# A nanobody against an actinomycete alpha/beta hydrolase

The target was an alpha/beta fold hydrolase from Actinomycetes, possibly one domain of a larger protein.

Target sequence: GFLAPNREPDRFSALVLVTPSPCYIDDENYRGGFTRDDIDDLLGSLESNYLGWSSSMAPLIMGNPERPELGEELTASFCRTDPAMAQVFARATFLSDNRADLAAVRVPTLILQCAQDAIAPPEVGAFVHAQIAGSRLVTLDATGHCPQLSAPEATAAAITSFVRAAYR

The binder was a nanobody (VHH), numbered sequentially rather than by an antibody scheme.

Starting sequence: QVQLQESGGGLVQPGGSLRLSCAASGTAIEDLSLGWYRQAPGKERELVASIIKGILKLYAESVEGRFTISRDNVKNTLYLQMNSLKPEDTAMYYCRDKRTNSWGQGTQVTVSS

Here is the predicted structure of the unmutated complex.
């Protein structure tokens, strides 16, 4: 999941997944939120029109149009990134399918999602919750894919509450 | 069965504007994965604009800032607003549902003085 350190689970006693998605692409029995053709267009646009892609994608990711500074900062960050590296990262992210790996998670896990998220819709959070035994799903009163940026106090409070409960 | 019908093409002078329409039937438009494509004489068909999940709009670099894709779910119609038209925009324009690979018959846009 996004920003979650799960490569070395025996070194961590708990896991926090912020707006996670194990698979972005819909299949017959799974709603990832995108068709394969949607992802192909997204990756193709990144390759051929990186600046246009960045300007369109960043506001969508942030999902807070009344606060345009959030999307503007992300756009600026994308524009400072090497387009070739962005392409490699985007392909690895959007074409991956990590659903089979979720059942192997054995540590206490918090899943944070927003009520509205164009990138990782609520069905994805529900799927992750169902696949990770004993996990807790919290829906923040926030919008967008980056609640750590758009609603940092609520995000921190949810994490703090979880860590305190897991400490016991 | 999805059916797509384009309209709104025509002859226009450089700098002019046109609005293309793609009427969808057989399925609600919000269930389609739609884009606009064009094919100039002697060239391959190329993507012009795509709309994903009804909200993410992607454009070819050559039309960025001049063309706007939009969707009207009530009228079951996809639109392409084309402003500041240039002679190199001359092409047959097609609406496509990417999910089923269904194409309309196309509408001709000619930009000439």
């Amino acid at each position: 999941g996004f920003l979650a350190p799960n490569r070395e689970p025996d070194r961590f006693s708990a896991l926090v997944l912020v707006t996670p998605s194990p698979c972005y692409i819909d299949d017959e029995n799974y709603r990832g939120g995108f068709t394969r053709d949607d992802i192909d267009d997204l990756l193709g646009s990144l390759e051929s029109n990186y600046l246009g892609w960045s300007s369109s994608m960043a506001p969508l990711i942030m999902g807070n149009p009344e606060r345009p500074e959030l999307g503007e900062e992300l756009t600026a960050s994308f524009c400072r990134t090497d387009p070739a590296m962005a392409q490699v990262f985007a392909r690895a992210t959007f074409l991956s399918d990590n659903r089979a790996d979720l059942a192997a998670v054995r540590v206490p896990t918090l899943i944070l999602q927003c009520a509205q998220d164009a990138i990782a819709p609520p069905e994805v959070g529900a799927f992750v919750h169902a696949q990770i035994a004993g996990s807790r799903l919290v829906t923040l009163d926030a919008t967008g894919h980056c609640p750590q940026l758009s609603a940092p106090e609520a995000t921190a409070a949810a994490i703090t509450s979880f860590v305190r409960a897991a400490y016991r | 069965q999805v059916q797509l019908q384009e309209s709104g093409g025509g002859l226009v002078q450089p700098g002019g504007s046109l609005r293309l329409s793609c009427a969808a039937s057989g399925t609600a438009i919000e269930d389609l994965s739609l884009g606009w494509y064009r094919q100039a004489p002697g060239k391959e068909r190329e993507l012009v604009a795509s709309i994903i999940k009804g909200i993410l709009k992607l454009y070819a670099e050559s039309v960025e800032g001049r063309f706007t894709i939009s969707r009207d779910n009530v009228k079951n119609t996809l639109y392409l607003q084309m402003n500041s038209l240039k002679p190199e925009d001359t092409a047959m324009y097609y609406c496509r549902d990417k999910r089923t690979n269904s194409w309309g018959q196309g509408t001709q846009v000619t930009v000439s003085s």

The target's site included an acidic helical stretch (D37, D38, D41), hydrophobic helix residues (L42, M57, L60) and loops bearing G33, F34, N49, A118 and I119. The binder met it mainly through CDR2, with S33 from CDR1, K98 from CDR3, and framework residues E61 and E64. Nothing here was measured: every structure and outcome was a prediction. Each variant was built on the baseline, the best design up to that point.

## The CDR2 face and its neighbours

The predicted effect of S50->L, I55->D, L56->Q and Y59->F together was much weaker binding. In the baseline, binder S50 hydrogen-bonded to target D41, while I55 and L56 lay against target L60. The variant had no reliable pose. Polar groups on a hydrophobic patch could have been costly, but no edit was isolated.

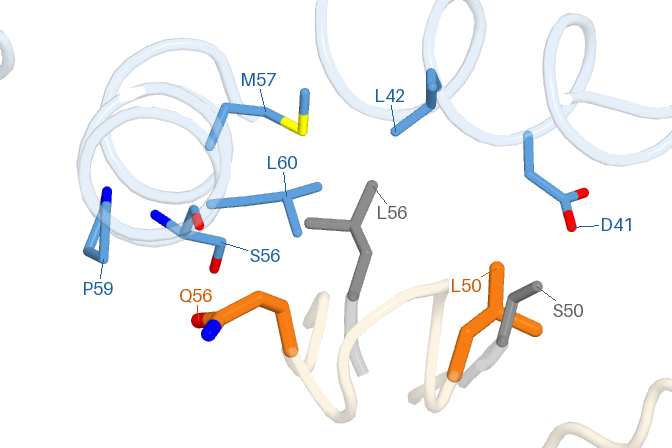
L56->Q and S50->L near target D41, M57 and L60, with old side chains gray, new ones orange and target residues blue. Each close-up shows one of several predicted models, with close polar atoms joined by dashes; the text goes by what most predictions agree on, which may be fewer bonds.

With S33->Y, L56->M, K57->P and Y59->H on the binder, predicted affinity increased, and the variant became the baseline. Binder S33 had hydrogen-bonded to target D38; the longer tyrosine lay against D37 and D41 and hydrogen-bonded to D41, as binder S50 no longer did. The flexible M56 kept target M57 and L60 and reached F34 and A118. Binder P57 lost the backbone hydrogen bond to target S56 in this model, whereas H59 kept the one to N49. Credit belonged to the set as a whole.

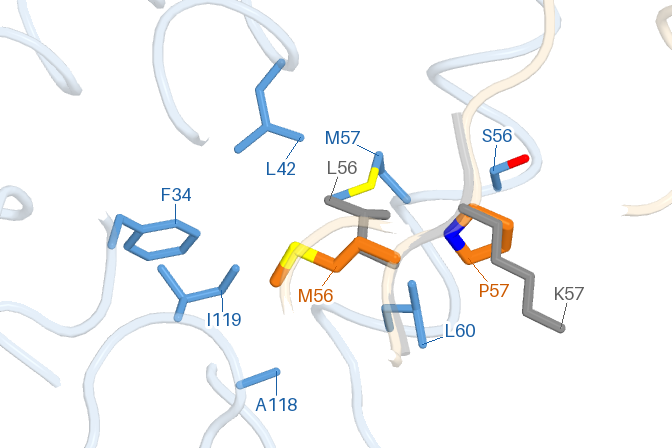
L56->M and K57->P near target F34, S56, M57, L60 and A118.

I52->V — predicted call: better, and carried forward. This CDR2 isoleucine had touched target D38, D41 and L42; valine kept D38 and L42. Meanwhile binder L58 gained contact with D41, and Y33 with D38 and the D37 backbone. Trimming the side chain may have let its neighbours settle closer.

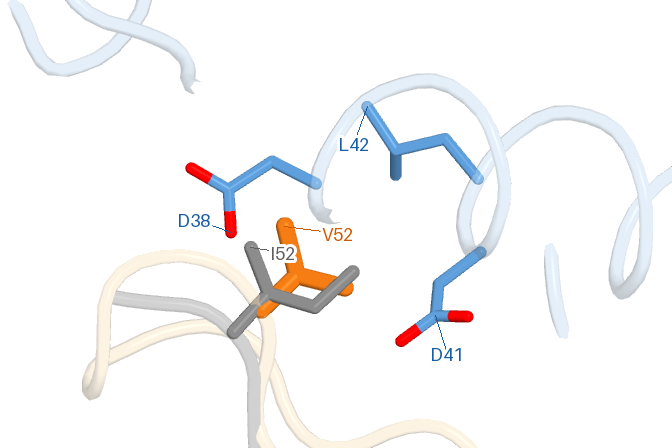
I52->V beside target D38, D41 and L42.

V52->K was expected to make binding much weaker, and its pose was uncertain. Lysine might seem suited to the nearby aspartates, but valine had also rested on target L42. A long, charged side chain probably fitted poorly in that space.

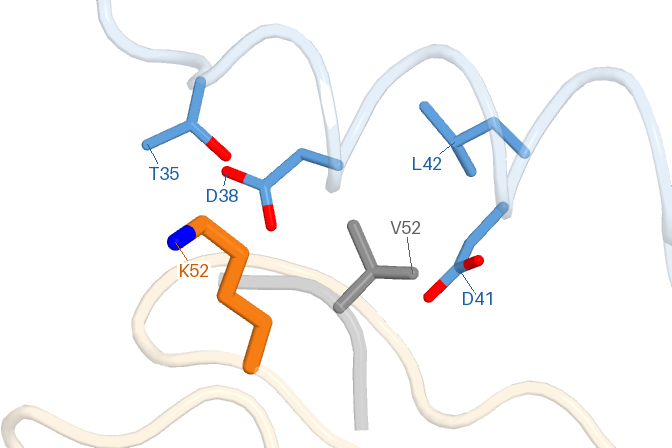
V52->K, laid onto the earlier pose, near target D38, D41 and L42.

With L58->G in CDR2, predicted affinity fell far below the baseline. Leucine had covered target D41, L42 and S45, whereas glycine only grazed S45. Removing the side chain probably left a gap and loosened the binder's backbone.

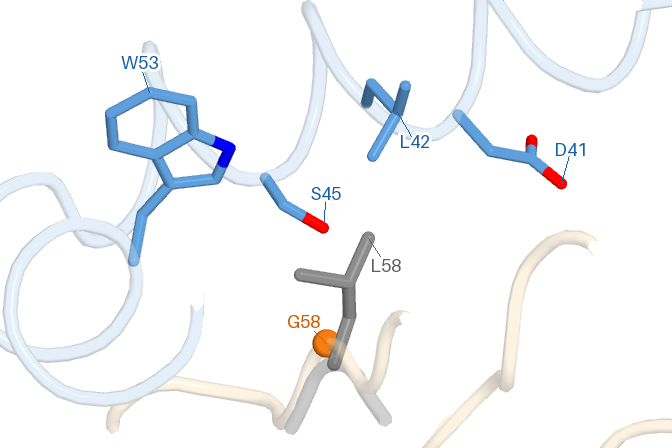
L58->G beside target D41, L42 and S45.

## The acidic helix and the hydrophobic patch

Y33->L — predicted call: no difference, so tyrosine stayed. It had touched and hydrogen-bonded to target D37, D38 and D41. Leucine kept only contact with D37, while binder V52 gained target F34. Those hydrogen bonds apparently added little, perhaps because water serves exposed aspartates equally well.

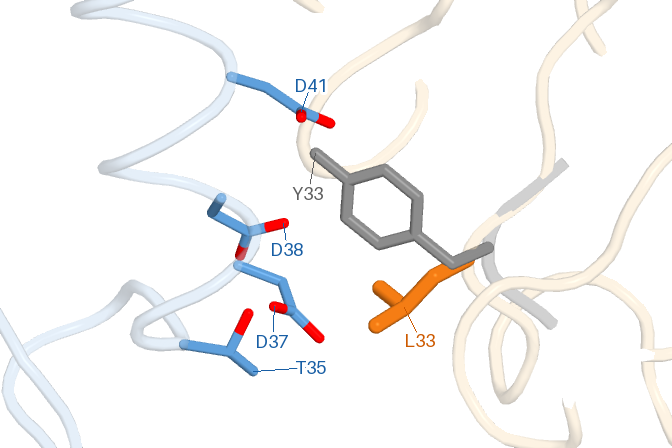
Y33->L near target D37, D38 and D41.

M56->F was predicted to make binding neither stronger nor weaker, and methionine was retained. The ring kept target L42, M57 and L60, gave up S56, and added F34, A118 and I119, but binder Y33 lost contacts with D37 and D38. The patch seemed to accept either large hydrophobic residue without rewarding extra bulk.

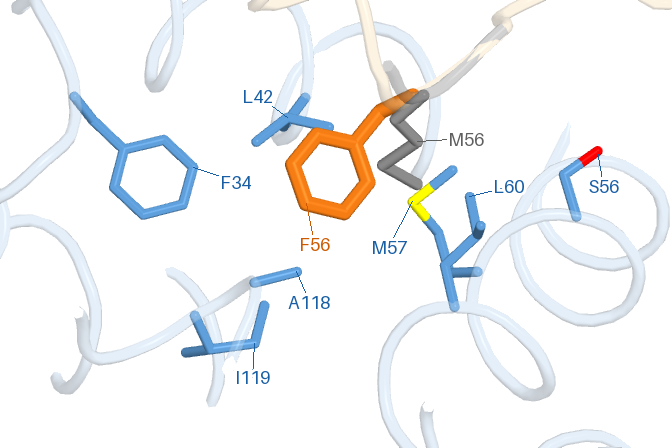
M56->F among target F34, L42, M57, L60, A118 and I119.

With Y33->F, S50->D, I55->V and H59->Y, predicted affinity decreased. Binder F33 touched only target D37, V55 drew back from L60, and Y59 preserved the backbone bond to N49. Binder S50 had only brushed target D41, and aspartate now put a like charge beside it. Repulsion was a plausible cause, since Y33->L had shed the same hydrogen bonds harmlessly, but it was not tested alone.

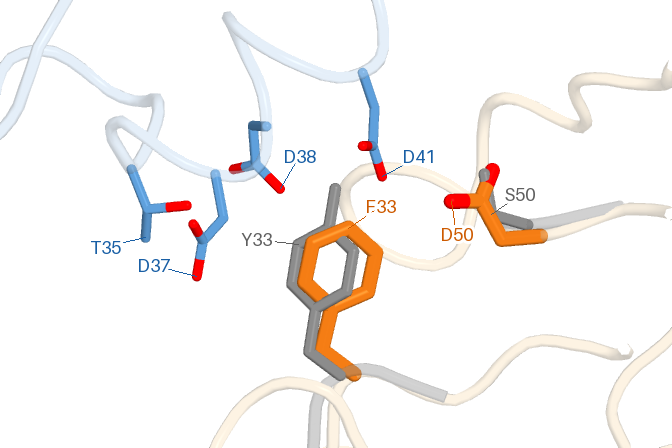
Y33->F and S50->D near target D37, D38 and D41.

## The G33–F34 loop and the surroundings of D41

K53->G — predicted call: far worse. This CDR2 lysine had hydrogen-bonded to the backbone of target G33 and lain against F34. Glycine kept only its backbone bond to D38, and binder Y33 lost its bonds to D37 and D41. New contacts from binder Y33, L47 and V52 evidently did not compensate. Lysine suited this loop, probably because its carbon chain could cover a ring while its tip reached a carbonyl.

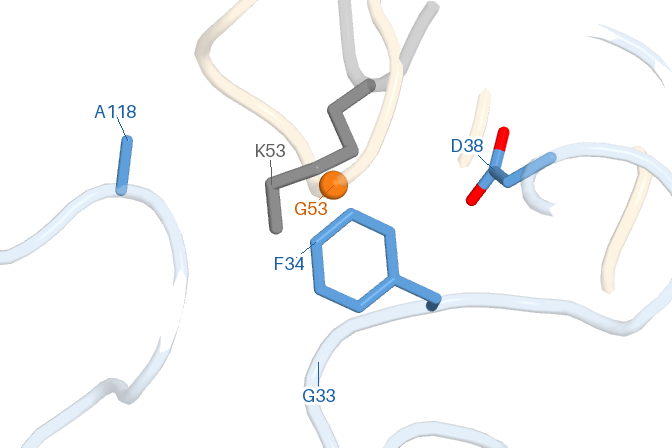
K53->G near target G33, F34 and D38.

The computed effect of S50->G, K53->L, M56->L and K98->R was much weaker binding, with no dependable pose. Leucine at binder position 53 could not donate lysine's hydrogen bond to target G33, while arginine kept the charge with which K98 had paired with target D41. The individual costs were unresolved.

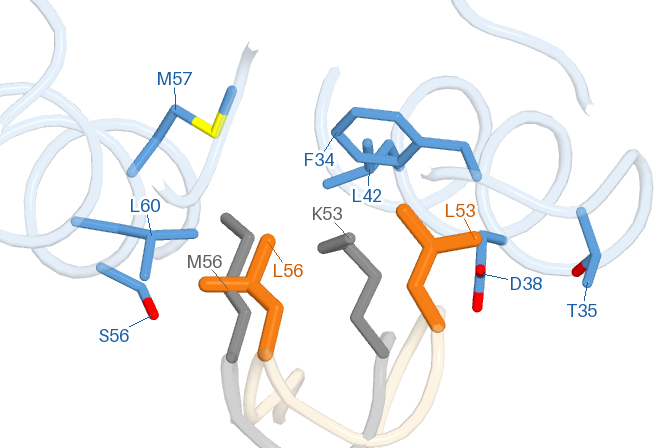
K53->L and M56->L, laid onto the earlier pose, near target F34, M57 and L60.

With Y33->G, S50->N, I55->S and L58->K, predicted affinity dropped sharply, and the binder could not be placed with confidence. The edits removed side chains that had covered the target's acidic helix and L60, and put a charge where leucine had met target L42. Lost hydrophobic packing was a reasonable suspect.

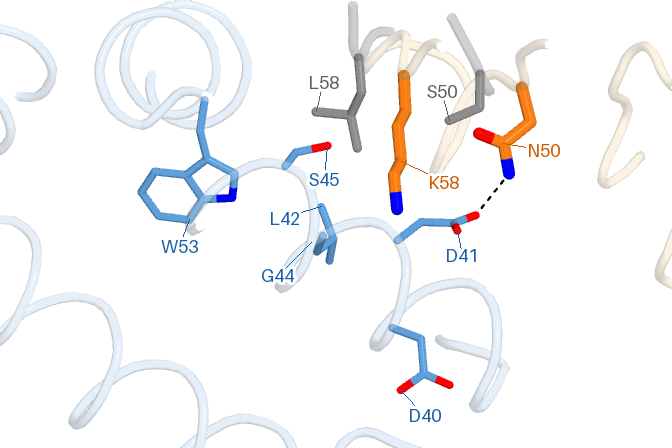
L58->K and S50->N near target D41, L42 and S45.

Y33->R, S50->D, K53->P and K98->R — predicted call: far worse, with no trustworthy pose. Arginines facing an acidic helix did not rescue a variant that also lacked the lysine bound to target G33 and brought an aspartate toward D41.

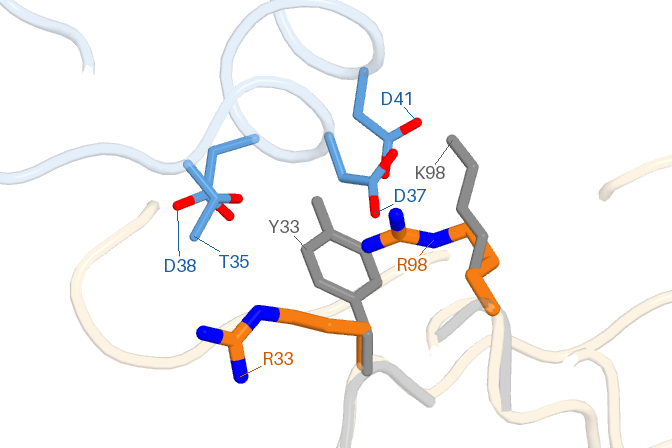
K98->R and Y33->R, laid onto the earlier pose, near target D37, D38 and D41.

K98->L, in CDR3, was expected to weaken binding greatly. Leucine still touched target D37 but could not form lysine's salt bridge to D41. Binder S50 regained a hydrogen bond to D41, apparently a poor substitute for an opposite charge.

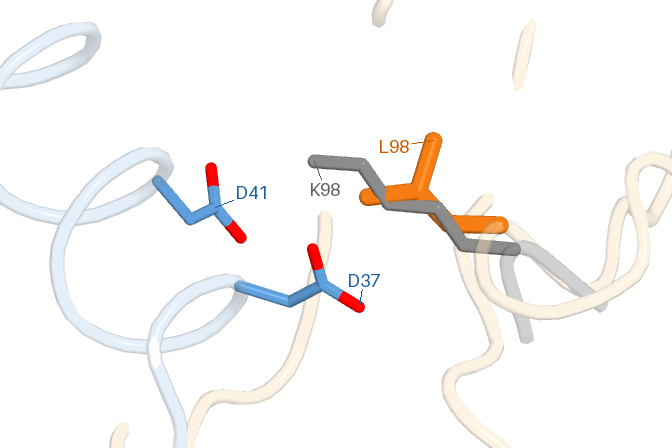
K98->L beside target D37 and D41.

With L58->I, predicted affinity increased, giving a new baseline. Isoleucine kept target D41 and S45 but lost L42, and binder Y33 lost contact with D38 and the D37 backbone. These contacts did not explain the gain; a beta-branched residue may have suited the binder's strand better.

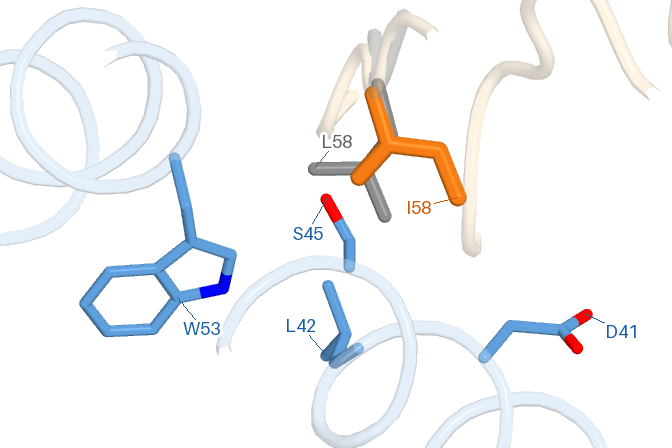
L58->I beside target D41, L42 and S45.

## The G33 and A118 loops and the D37–D41 edge

K53->H — predicted call: worse. In this baseline, lysine hydrogen-bonded to the backbones of both target G33 and A118. Histidine kept the G33 bond and F34 contact and added a bond to D38, but missed A118, as did binder M56. Retaining a donor may explain why it cost less than glycine had.

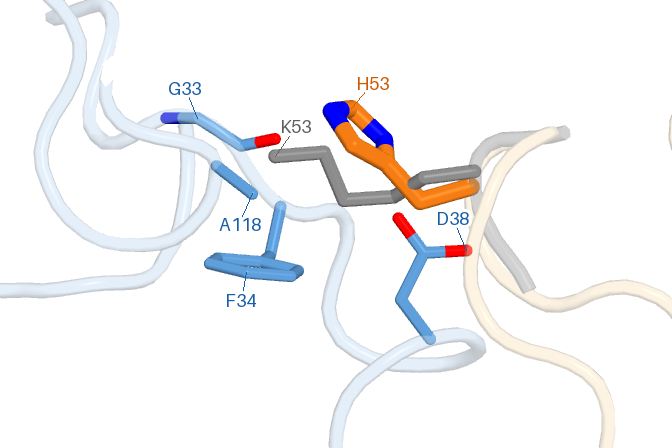
K53->H near target G33, F34, D38 and A118.

The predicted effect of K98->F was much weaker binding, and no reliable pose emerged. Like leucine, phenylalanine had no charge to offer target D41, which supported the importance of the salt bridge.

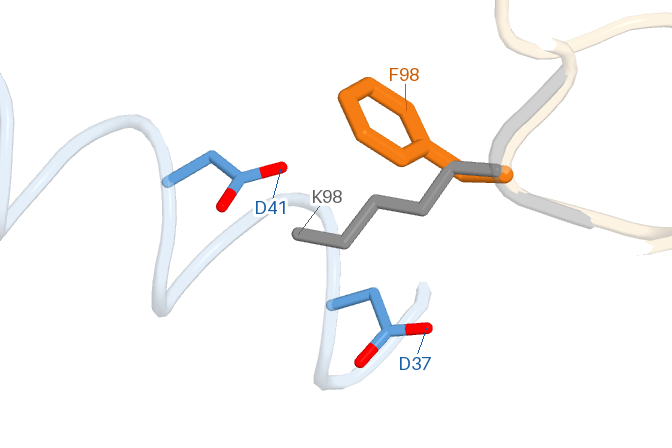
K98->F, laid onto the earlier pose, beside target D37 and D41.

With Y33->L, K53->I, I55->V and K98->L, predicted affinity fell steeply and the pose was uncertain. Binder I55 had by now been touching target A118. On an earlier baseline, Y33->L alone had been neutral and K98->L very damaging, so the missing lysines were the likeliest cause.

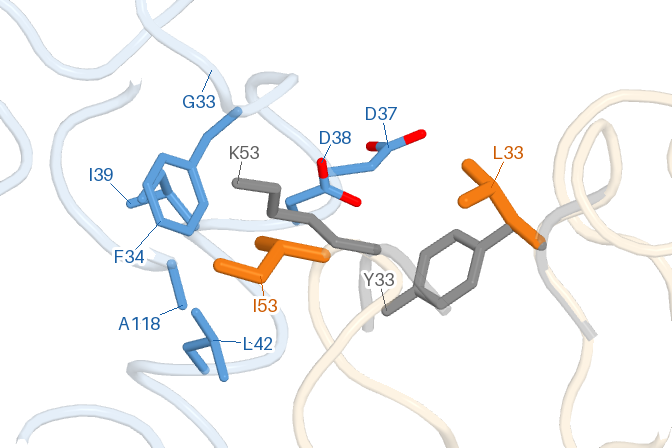
K53->I and Y33->L, laid onto the earlier pose, near target G33, F34, D37 and D38.

K53->P — predicted call: far worse, without a credible pose. Proline could not reach out to bond with target G33 and A118 as lysine had, and its ring may also have distorted CDR2.

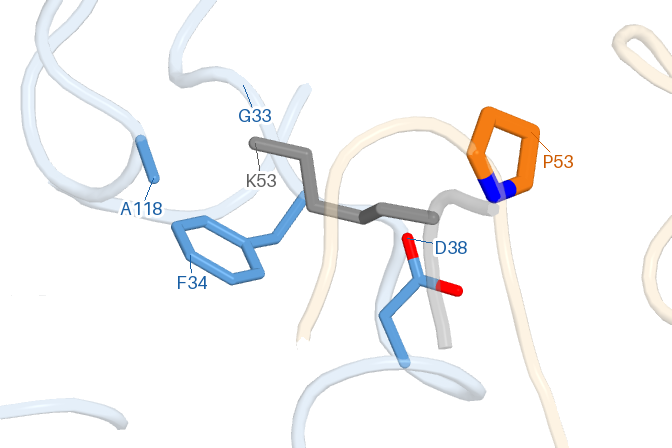
K53->P, laid onto the earlier pose, near target G33, F34 and A118.

## What this target wants from a binder

The best design was the L58->I variant, which also carried S33->Y, I52->V, L56->M, K57->P and Y59->H. It was predicted to bind far better than the start, with a confidently modelled interface.

Final sequence: QVQLQESGGGLVQPGGSLRLSCAASGTAIEDLYLGWYRQAPGKERELVASIVKGIMPIHAESVEGRFTISRDNVKNTLYLQMNSLKPEDTAMYYCRDKRTNSWGQGTQVTVSS

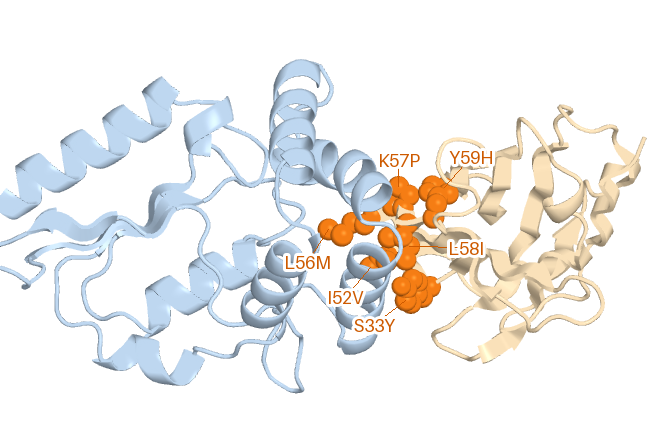
The final complex, target pale blue and binder pale orange, with side chains that differ from the start as orange spheres.

The predictions favored lysine at binder position 98, paired with target D41, and at 53, lying on F34 and bonding to the G33 and A118 backbones. They favored compact, branched hydrophobic residues nearby: valine at 52 against target D38 and L42, and isoleucine at 58 against D41 and S45. Methionine or phenylalanine served at 56, on the patch around target M57 and L60.

Binder position 33 accepted tyrosine or leucine. Positions 57 and 59 bonded through their backbones to target S56 and N49 in the final model, and framework E61 and E64 also met N49, but none was edited alone.

The predictions argued against replacing either lysine, putting lysine at 52, or stripping the side chain from 58. More tentatively, from combined edits only, they disfavored an acid at 50 and polar residues at 55 and 56.